# A Nanobody on Archaeal Prefoldin Alpha: Reading an Interface One Substitution at a Time

The target was prefoldin subunit alpha from Archaea, part of a chaperone that helps other proteins fold. The binder was a nanobody, and both chains are numbered sequentially from their first residue.

Target sequence: MEKNKQMLQEKYLEFQTQEQKIKQLQASLQNIDSQILELKSMQDAITDLQKVKDGSEVLMPVTPGMFVKGTITDSKKILVNVGSNVVVDKTIKETLGLLDKQSREVESIRQQFIGEMQKVTDRMQALEMELQSLVSGEE

Starting design: QVQLVESGGGLVQPGRSLRLSCAASGYILVLYDLAWYRQAPGKQRELVASINSLGETYYADSVKGRFTISRDNGKNTVYLQMNSLKPEDTAVYYCNVGRLGYWGQGTQVTVSS

Predicted complex (target, then binder):
């Protein structure tokens, strides 16, 4: 009687732990999916730069809703922020290659999270069956 | 909420090495620029090294050739390998996520004979 009650309490506690874990995994997947969409937008923008020639007129944002006109002086290179307002030059080809590598890495991380969610879901289903069996043991 | 936890600091003799780690939780950092800063007593906080989301690195002149920044996106972690340490490297080292403005609480590195 007392051992059975302790086992039920332990199973309920584990179930609650799995519930918290699945909520954390869901939040992480939403963050990952947002980053995948951002990567696609960046790849499209960089790909479109291949159509731009030196001397092209562009609107350069200054603050939200306000622009100045500028011209592209070098359409073959991209200045990439390396963090903390330091920039380096990269070619369009180099940049697209790095974005593709980054996309594969994010997808790999996404698959890891999906696999972990499946494990948590399977464990929650097993715990539910064990709990039902323990409660219904007199049937 | 993002939490950044630095580790790996300590007291070491000149010429030795330390490896600092900064692990993030609450947010996936793959698309973000990461950096290490340091602050010695009485001095301003200064950039030591940075690594962007594309893997490009930058180093302050005072550490170039001795320190190496790296990232492991699968572990959501940034590292600073600090070789040939000098007394001038003594400082609190901070991890930073660039455009998000998050900072760790810092880890003390002391280089003393």
């Amino acid at each position: 009687m007392e051992k059975n009650k302790q086992m039920l309490q332990e199973k309920y506690l584990e179930f609650q732990t799995q519930e918290q874990k699945i909520k954390q995994l869901q939040a992480s997947l939403q963050n990952i999916d947002s980053q995948i969409l951002e990567l696609k937008s960046m790849q499209d923008a960089i790909t479109d730069l291949q159509k731009v020639k030196d001397g092209s007129e562009v609107l350069m944002p200054v603050t939200p809703g306000m622009f100045v006109k500028g011209t592209i002086t070098d359409s073959k290179k991209i200045l990439v922020n390396v963090g903390s307002n330091v920039v380096v030059d990269k070619t369009i080809k180099e940049t697209l290659g790095l974005l593709d590598k980054q996309s594969r890495e994010v997808e790999s991380i996404r698959q890891q999270f999906i696999g972990e969610m499946q494990k948590v879901t399977d464990r929650m289903q097993a715990l539910e069956m064990e709990l039902q069996s323990l409660v219904s043991g007199e049937e | 909420q993002v939490q950044l936890v630095e580790s790996g600091g300590g007291l070491v003799q000149p010429g030795r090495s330390l490896r600092l780690s900064c692990a993030a939780s609450g947010y996936i950092l793959v698309l973000y620029d990461l950096a290490w800063y340091r602050q010695a007593p009485g001095k301003q906080r200064e950039l030591v090294a940075s690594i962007n989301s594309l893997g490009e690195t930058y180093y302050a002149d005072s550490v170039k050739g001795r320190f190496t920044i790296s990232r492991d996106n699968g572990k959501n972690t940034v590292y600073l390998q600090m070789n040939s340490l000098k007394p001038e490297d003594t400082a609190v080292y901070y991890c930073n996520v660039g455009r998000l403005g998050y900072w760790g609480q810092g880890t003390q590195v002391t280089v003393s004979s």

Every structure and binding effect described here was computed, not measured; the effects are plausible, but they remain predictions.

The starting design sat across helical and strand segments of the target, using mainly its first two loops, CDR1 and CDR2. In CDR1, the binder's Tyr27 met target Asn31, Ile28 made backbone hydrogen bonds to Asn31 and Gln35, and Val30 and Leu31 lay along the helices. In CDR2, Ser50 and Asn52 used their side chains to hydrogen-bond the backbone of target Val82 and Asn81. Ser53 bonded to Gln102, Leu54 packed on Val80 and Leu98, Glu56 paired with Lys90, and Tyr58 covered Val82 and Val86. From the framework, Leu47 touched Ser84 and Asn73 bonded to Glu105.

## Candidate 1: L31I

The first substitution was L31I in CDR1. Leu31 packed on target Gln35, Glu38, Leu39 and Gln102, and its backbone hydrogen-bonded to Gln35. The result was no clear predicted change, so the starting design remained the best design so far. Ile31 kept the backbone bond and all the packing except that on Gln102. The two side chains are similar in size and equally greasy, which probably explains the tie.

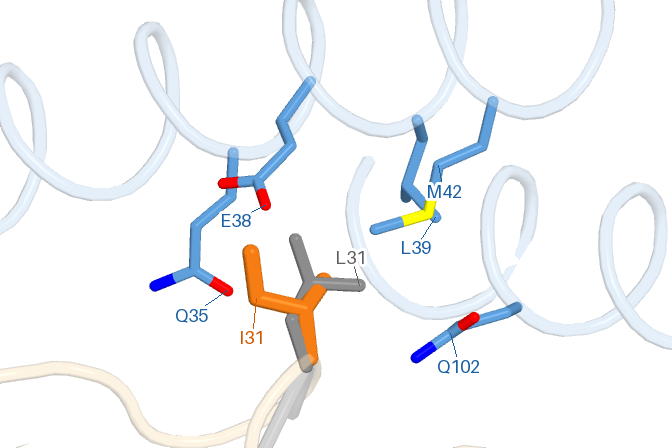
Close-up of L31I with target residues Gln35, Glu38, Leu39, Met42 and Gln102; the old side chain is gray, the new one orange and the target blue. Throughout, dashed lines are the polar contacts of just the one model drawn; a bond that most other predictions lack is treated as absent in the text.

## Candidate 2: Y27F + V30Q + I51T

Next came three substitutions on the starting design. Tyr27 hydrogen-bonded to and packed on target Asn31; Val30 packed on Val106 and made a backbone bond to Gln102; Ile51, in CDR2, had no steady target contact. Predicted binding came out level, and the starting design stayed in place. Phe27 lost its hold on Asn31, while Gln30 hydrogen-bonded to Glu105 and packed on Ile109. Thr51 only grazed Val82, and Ile28 lost both backbone bonds. Gains and losses may have cancelled, but the trio cannot be separated.

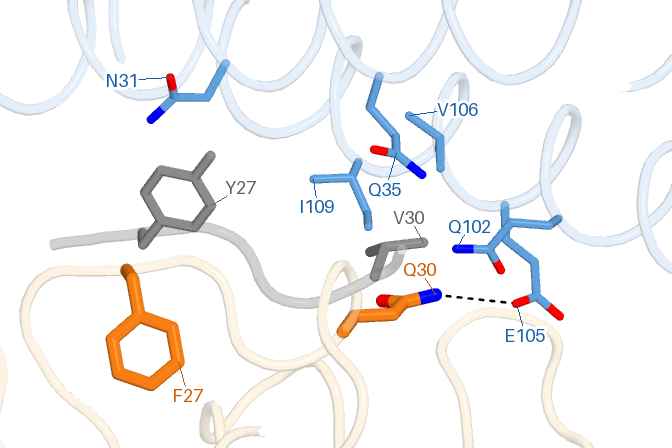
Close-up of Y27F and V30Q near target residues Asn31, Gln35, Gln102, Glu105, Val106 and Ile109.

## Candidate 3: Y58R

Y58R changed a CDR2 residue whose aromatic ring packed on target Val82 and Val86. The candidate showed a predicted loss, and the starting design was kept. The model gave no reliable placement for Arg58, so its contacts cannot be read. A likely reason is that a charged, flexible chain is a poor replacement for an aromatic ring against valines.

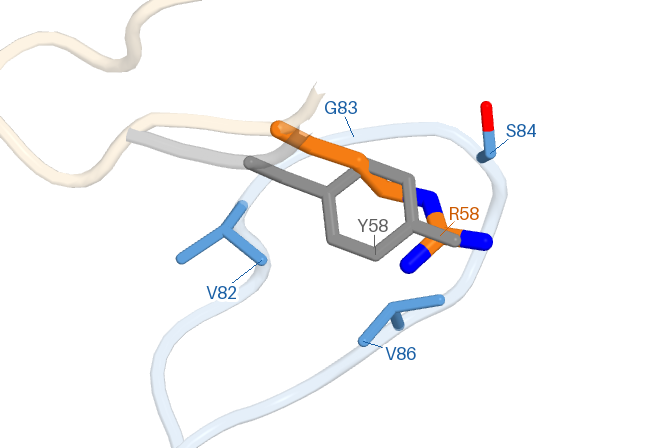
Close-up of Y58R beside target residues Val82, Gly83, Ser84 and Val86.

## Candidate 4: N52M + R99T

Here N52M in CDR2 was joined by R99T in CDR3. Asn52's side chain hydrogen-bonded to the backbone of target Asn81; Arg99 had no steady target contact. Predicted binding was weaker, and the starting design again stood. Neither new residue could be placed with confidence. Methionine cannot replace asparagine's hydrogen bond, which may have mattered, though this pair alone could not show which substitution was responsible.

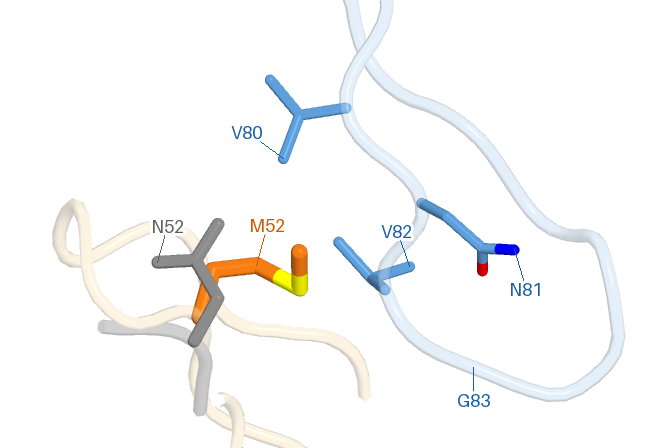
Close-up of N52M with target residues Val80, Asn81, Val82 and Gly83.

## Candidate 5: L31P + D33Y + S50T

This candidate combined two CDR1 substitutions, L31P and D33Y, with S50T in CDR2. Leu31 packed on the target's helices and bonded to Gln35 through its backbone; Asp33 made no steady contact; Ser50's side chain bonded to the backbone of Val82. There was a large predicted loss, and the starting design was retained. The binding pose was too uncertain to yield contacts. Proline restricts the backbone just where a backbone bond was in use, so it is a suspect, but not an isolated one.

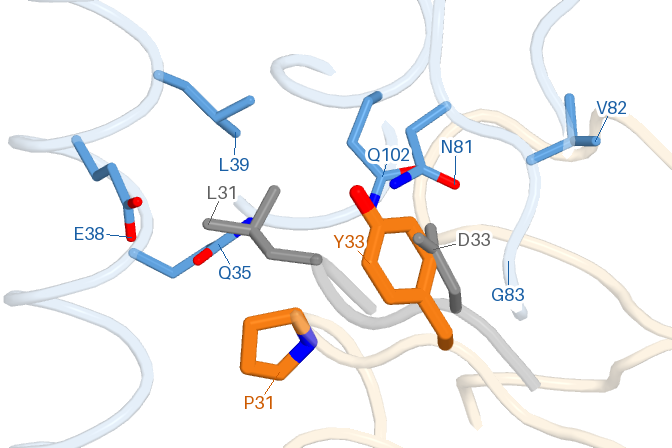
Close-up of L31P and D33Y with target residues Gln35, Glu38, Leu39, Asn81, Val82, Gly83 and Gln102.

## Candidate 6: E56D

E56D shortened an acidic CDR2 side chain. Glu56 formed a salt bridge with target Lys90 and packed on Val82, Val88 and Lys90. A large predicted gain followed, and E56D was carried forward in the new best design so far. Asp56 kept the salt bridge and the contacts with both valines, while neighboring Leu54 now packed on Lys90. The shorter acid may simply fit better, but such small contact changes do not really explain so large an effect.

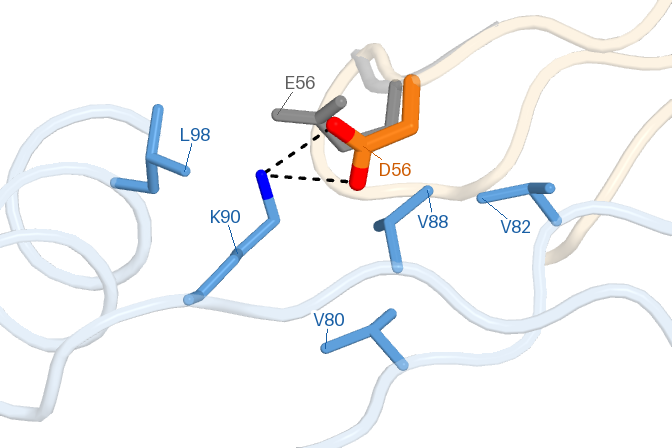
Close-up of E56D with target residues Val80, Val82, Val88, Lys90 and Leu98.

## Candidate 7: V30S + L31T + S53A

Three substitutions were now made on the design carrying Asp56. Val30 packed on target Val106, Leu31 on Gln35, Glu38 and Leu39, and Ser53 bonded to Gln102 through both backbone and side chain. The trio brought a predicted loss and was not carried forward. Ser30 gained a backbone bond to Gln102 but lost the packing on Val106. Thr31 bonded to Gln35 yet no longer packed on Glu38, and Ala53 kept only its backbone bond. Less greasy surface and one fewer side-chain bond could account for the result, with the shares unknown.

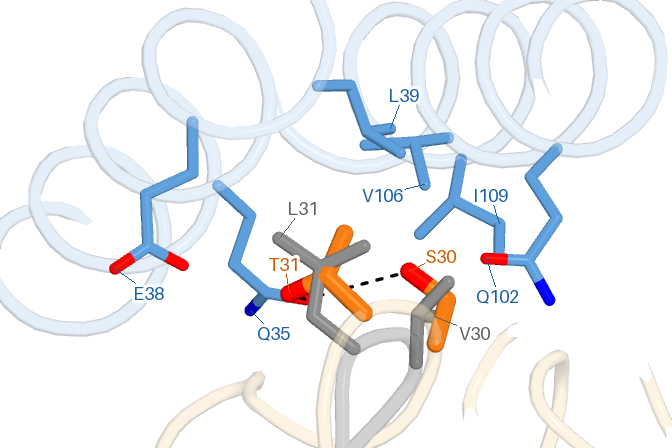
Close-up of V30S and L31T with target residues Gln35, Glu38, Leu39, Gln102, Val106 and Ile109.

## Candidate 8: Y27H + L31I + Y58W

L31I returned, this time with Y27H and Y58W. In the best design so far, Tyr27 packed on target Asn31, Leu31 on Gln35, Glu38 and Leu39, and Tyr58 on Val82, Ser84 and Val86. Predicted binding was stronger, and all three substitutions were carried forward. His27 added a hydrogen bond to Asn31, while Ile31 and Trp58 touched the same residues as before. Val30 regained a backbone bond to Gln102, and Asn73 lost its packing on Glu105. Tryptophan's larger aromatic surface may have helped, but the gain belongs to the set.

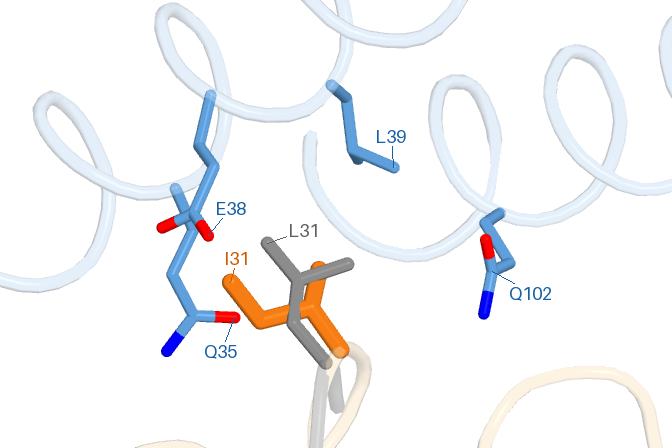
Close-up of L31I with target residues Gln35, Glu38, Leu39 and Gln102.

## Candidate 9: L54F + R99G

L54F in CDR2 was paired with R99G in CDR3. Leu54 packed on target Val80, Lys90 and Leu98, and Arg99 now formed a salt bridge with Glu38. The pair gave a predicted gain and became the best design so far. Phe54 kept Leu54's contacts and added Thr95, Leu99 and Gln102; Gly99 touched nothing steadily. The broader aromatic packing probably outweighed the lost salt bridge, although this candidate did not test the two apart.

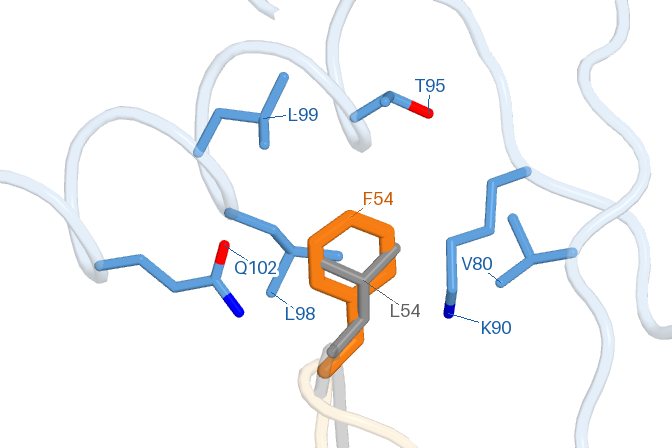
Close-up of L54F with target residues Val80, Lys90, Thr95, Leu98, Leu99 and Gln102.

## Candidate 10: G26H + F54L

G26H, at the start of CDR1, was combined with F54L. Gly26 lightly brushed target Ala27, Ser28 and Asn31, whereas Phe54 had its wide set of contacts from Val80 to Gln102. This was a predicted loss, and the best design so far did not change. His26 packed on Gln24. Leu54 lost Thr95, Leu99 and Gln102, and Ser53 lost its side-chain bond to Gln102. Reduced packing at 54 is a reasonable explanation, with any effect of His26 still unresolved.

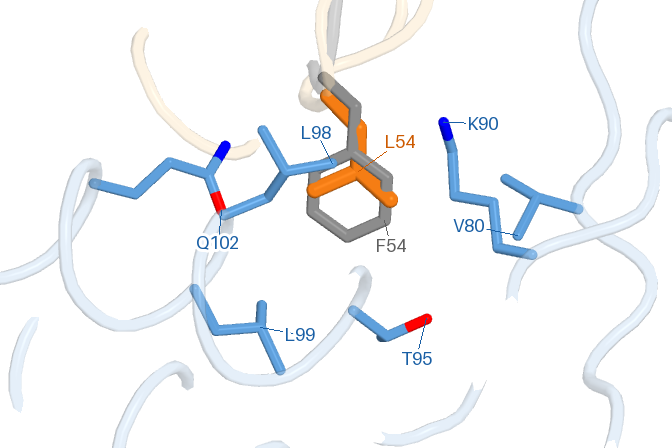
Close-up of F54L with target residues Val80, Lys90, Thr95, Leu98, Leu99 and Gln102.

## Candidate 11: N52M

N52M was now tried alone. Asn52 hydrogen-bonded to the backbone of target Asn81 and packed on Val82. The predicted loss was large, so Asn52 stayed. Met52 still packed on Val82 but had lost the bond to Asn81. Leu47 also let go of Ser84, and Trp58 of Val82 and Val86. The likeliest reason is that methionine's greasy chain could not supply the missing polar contact.

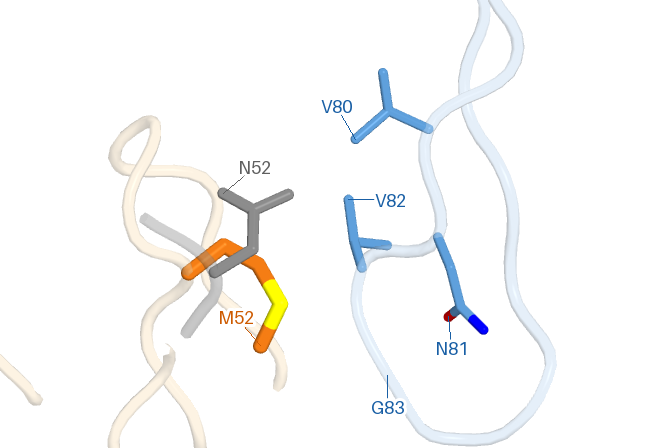
Close-up of N52M with target residues Val80, Asn81, Val82 and Gly83.

## Candidate 12: G26L + I31L + D56H

This candidate joined G26L, I31L and D56H. Gly26 made only light contacts; Ile31 packed on target Gln35, Glu38 and Leu39; Asp56 held its salt bridge with Lys90 and packed on Val82 and Val88. Predicted binding was far weaker, and none of the three was kept. No dependable pose emerged. Losing the negative charge opposite Lys90 is a plausible cause, but G26L could also have contributed.

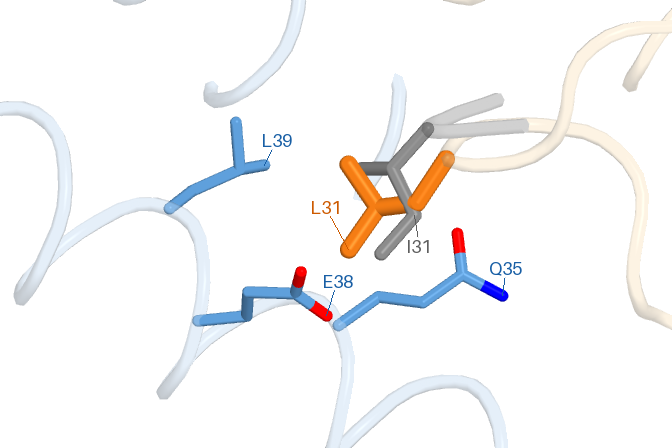
Close-up of I31L with target residues Gln35, Glu38 and Leu39.

## Candidate 13: G26H + F54V

G26H came back, now with F54V. Gly26 was still only brushing the first helix, and Phe54 packed on target Val80, Lys90, Thr95, Leu98, Leu99 and Gln102. The outcome was a large predicted loss, leaving the best design so far as it was. The modelled placement was too unsure to list new contacts. Valine is much smaller than phenylalanine and probably left that surface poorly covered, though His26 was present too.

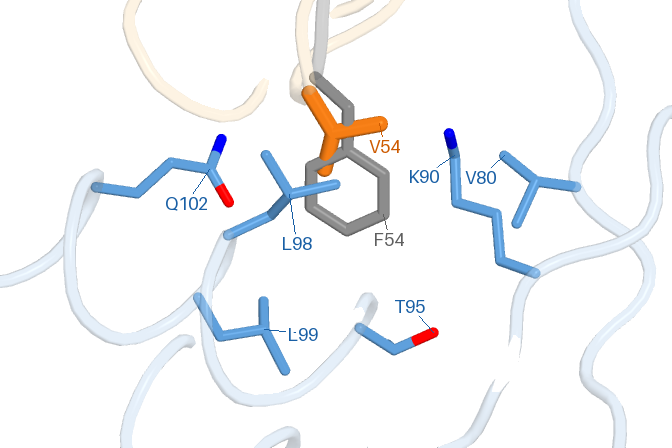
Close-up of F54V with target residues Val80, Lys90, Thr95, Leu98, Leu99 and Gln102.

## Candidate 14: V30E + F54T + D56N

V30E, F54T and D56N changed three contact residues together. Val30 packed on target Gln102, Glu105 and Val106, Phe54 on its broad patch, and Asp56 paired with Lys90. Predicted binding fell by a large margin, and the best design so far held. Again, the contacts could not be read reliably. The set put a negative charge near Glu105, removed an aromatic ring and gave up the charge facing Lys90; any of these might have hurt.

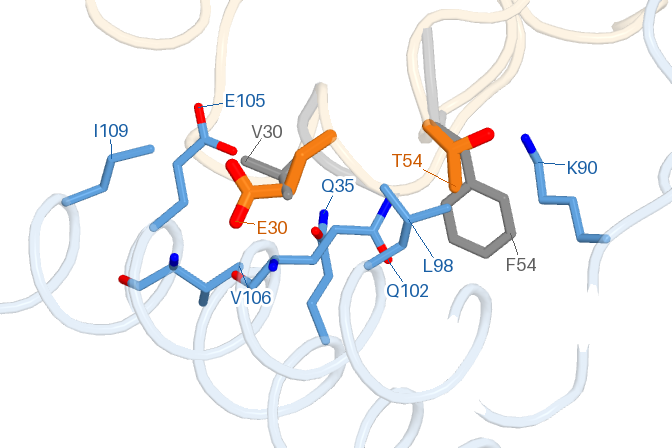
Close-up of V30E and F54T, the variant laid onto the earlier design's pose, with target residues Gln35, Lys90, Leu98, Gln102, Glu105, Val106 and Ile109.

## Candidate 15: F54L

F54L was then tested by itself. Phe54 packed on target Val80, Lys90, Thr95, Leu98, Leu99 and Gln102. It produced a predicted loss, and Phe54 was kept. Leu54 held on to Val80, Lys90 and Leu98 only. Val30 gained a backbone bond to Gln102 but lost its packing on Glu105. With one substitution in play, the smaller, non-aromatic side chain is the likely reason.

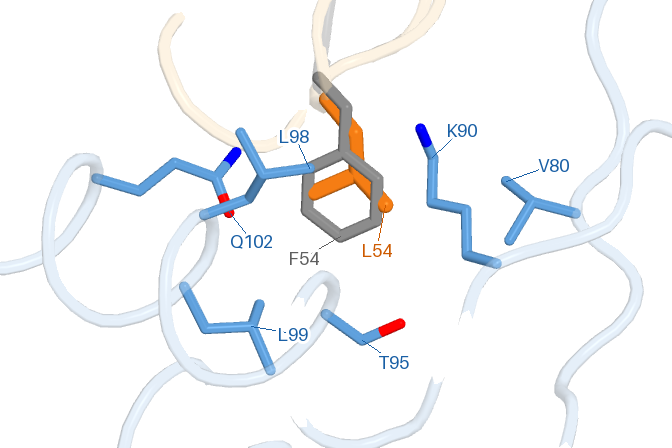
Close-up of F54L with target residues Val80, Lys90, Thr95, Leu98, Leu99 and Gln102.

## Candidate 16: H27Y + F54V + D56F

H27Y, F54V and D56F were introduced together. His27 packed on target Asn31, Phe54 covered its broad patch, and Asp56 held Lys90 by a salt bridge. The candidate suffered a large predicted loss and was set aside. The whole pose shifted: Tyr27 packed on Gln24 and Phe113, Val54 on Leu39, Met42 and Leu99, and Phe56 on Val80, Lys90, Thr95 and Leu98. Ile28 lost both backbone bonds. Phe56 could not replace the salt bridge, a likely part of the cost, but the effects cannot be separated.

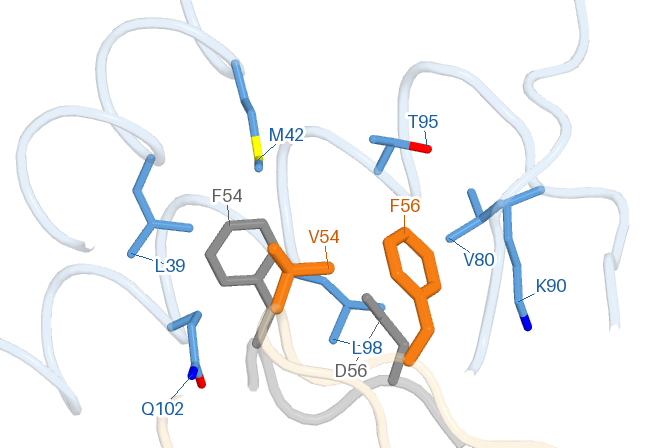
Close-up of F54V and D56F, with the old binder laid onto the new pose, and target residues Leu39, Met42, Val80, Lys90, Thr95, Leu98 and Gln102.

## The final design

The overall best was the design from Candidate 9, carrying Y27H + L31I + L54F + E56D + Y58W + R99G. It showed a large predicted gain over the starting design.

Final design: QVQLVESGGGLVQPGRSLRLSCAASGHILVIYDLAWYRQAPGKQRELVASINSFGDTWYADSVKGRFTISRDNGKNTVYLQMNSLKPEDTAVYYCNVGGLGYWGQGTQVTVSS

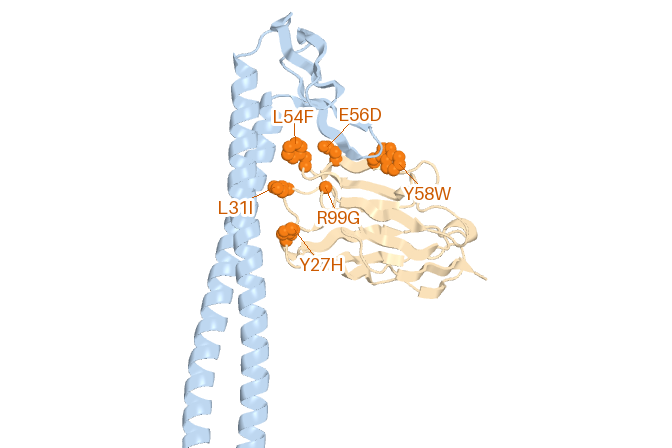
The whole final complex, with the target pale blue, the binder pale orange and the side chains that differ from the start shown as orange spheres.

## What this target wants from a binder

The predictions favored a CDR2 that matched each patch of the target with its own chemistry. Position 52 needed asparagine to bond to the backbone of Asn81; methionine alone brought a large loss. Position 54 wanted a large aromatic: phenylalanine beat leucine in a direct test, while valine and threonine appeared only in weaker combinations. At 56, a short acid facing Lys90 was best. Aspartate clearly outranked glutamate, and the uncharged or weakly basic replacements all came in losing sets. Position 58 favored an aromatic on the valine-rich strands; arginine was worse alone, and tryptophan's benefit was never isolated.

In CDR1, position 31 suited a greasy side chain, with leucine and isoleucine level when compared directly; threonine and proline appeared only in losing sets. Valine at 30 was a sound choice. Glutamine there was tolerated within a trio, while serine and glutamate came in weaker combinations. Position 27 seemed adaptable. Ile28's backbone bonds to Asn31 and Gln35 looked useful, but that residue was never substituted.

Serine at 50 and 53 made hydrogen bonds worth preserving, though neither was tested alone. Gly26 is also best left in place, with the doubt that its replacements always came with other changes. Above all, the predictions advise against removing the acid opposite Lys90, shrinking the side chain at 54, or giving up the polar contact at 52.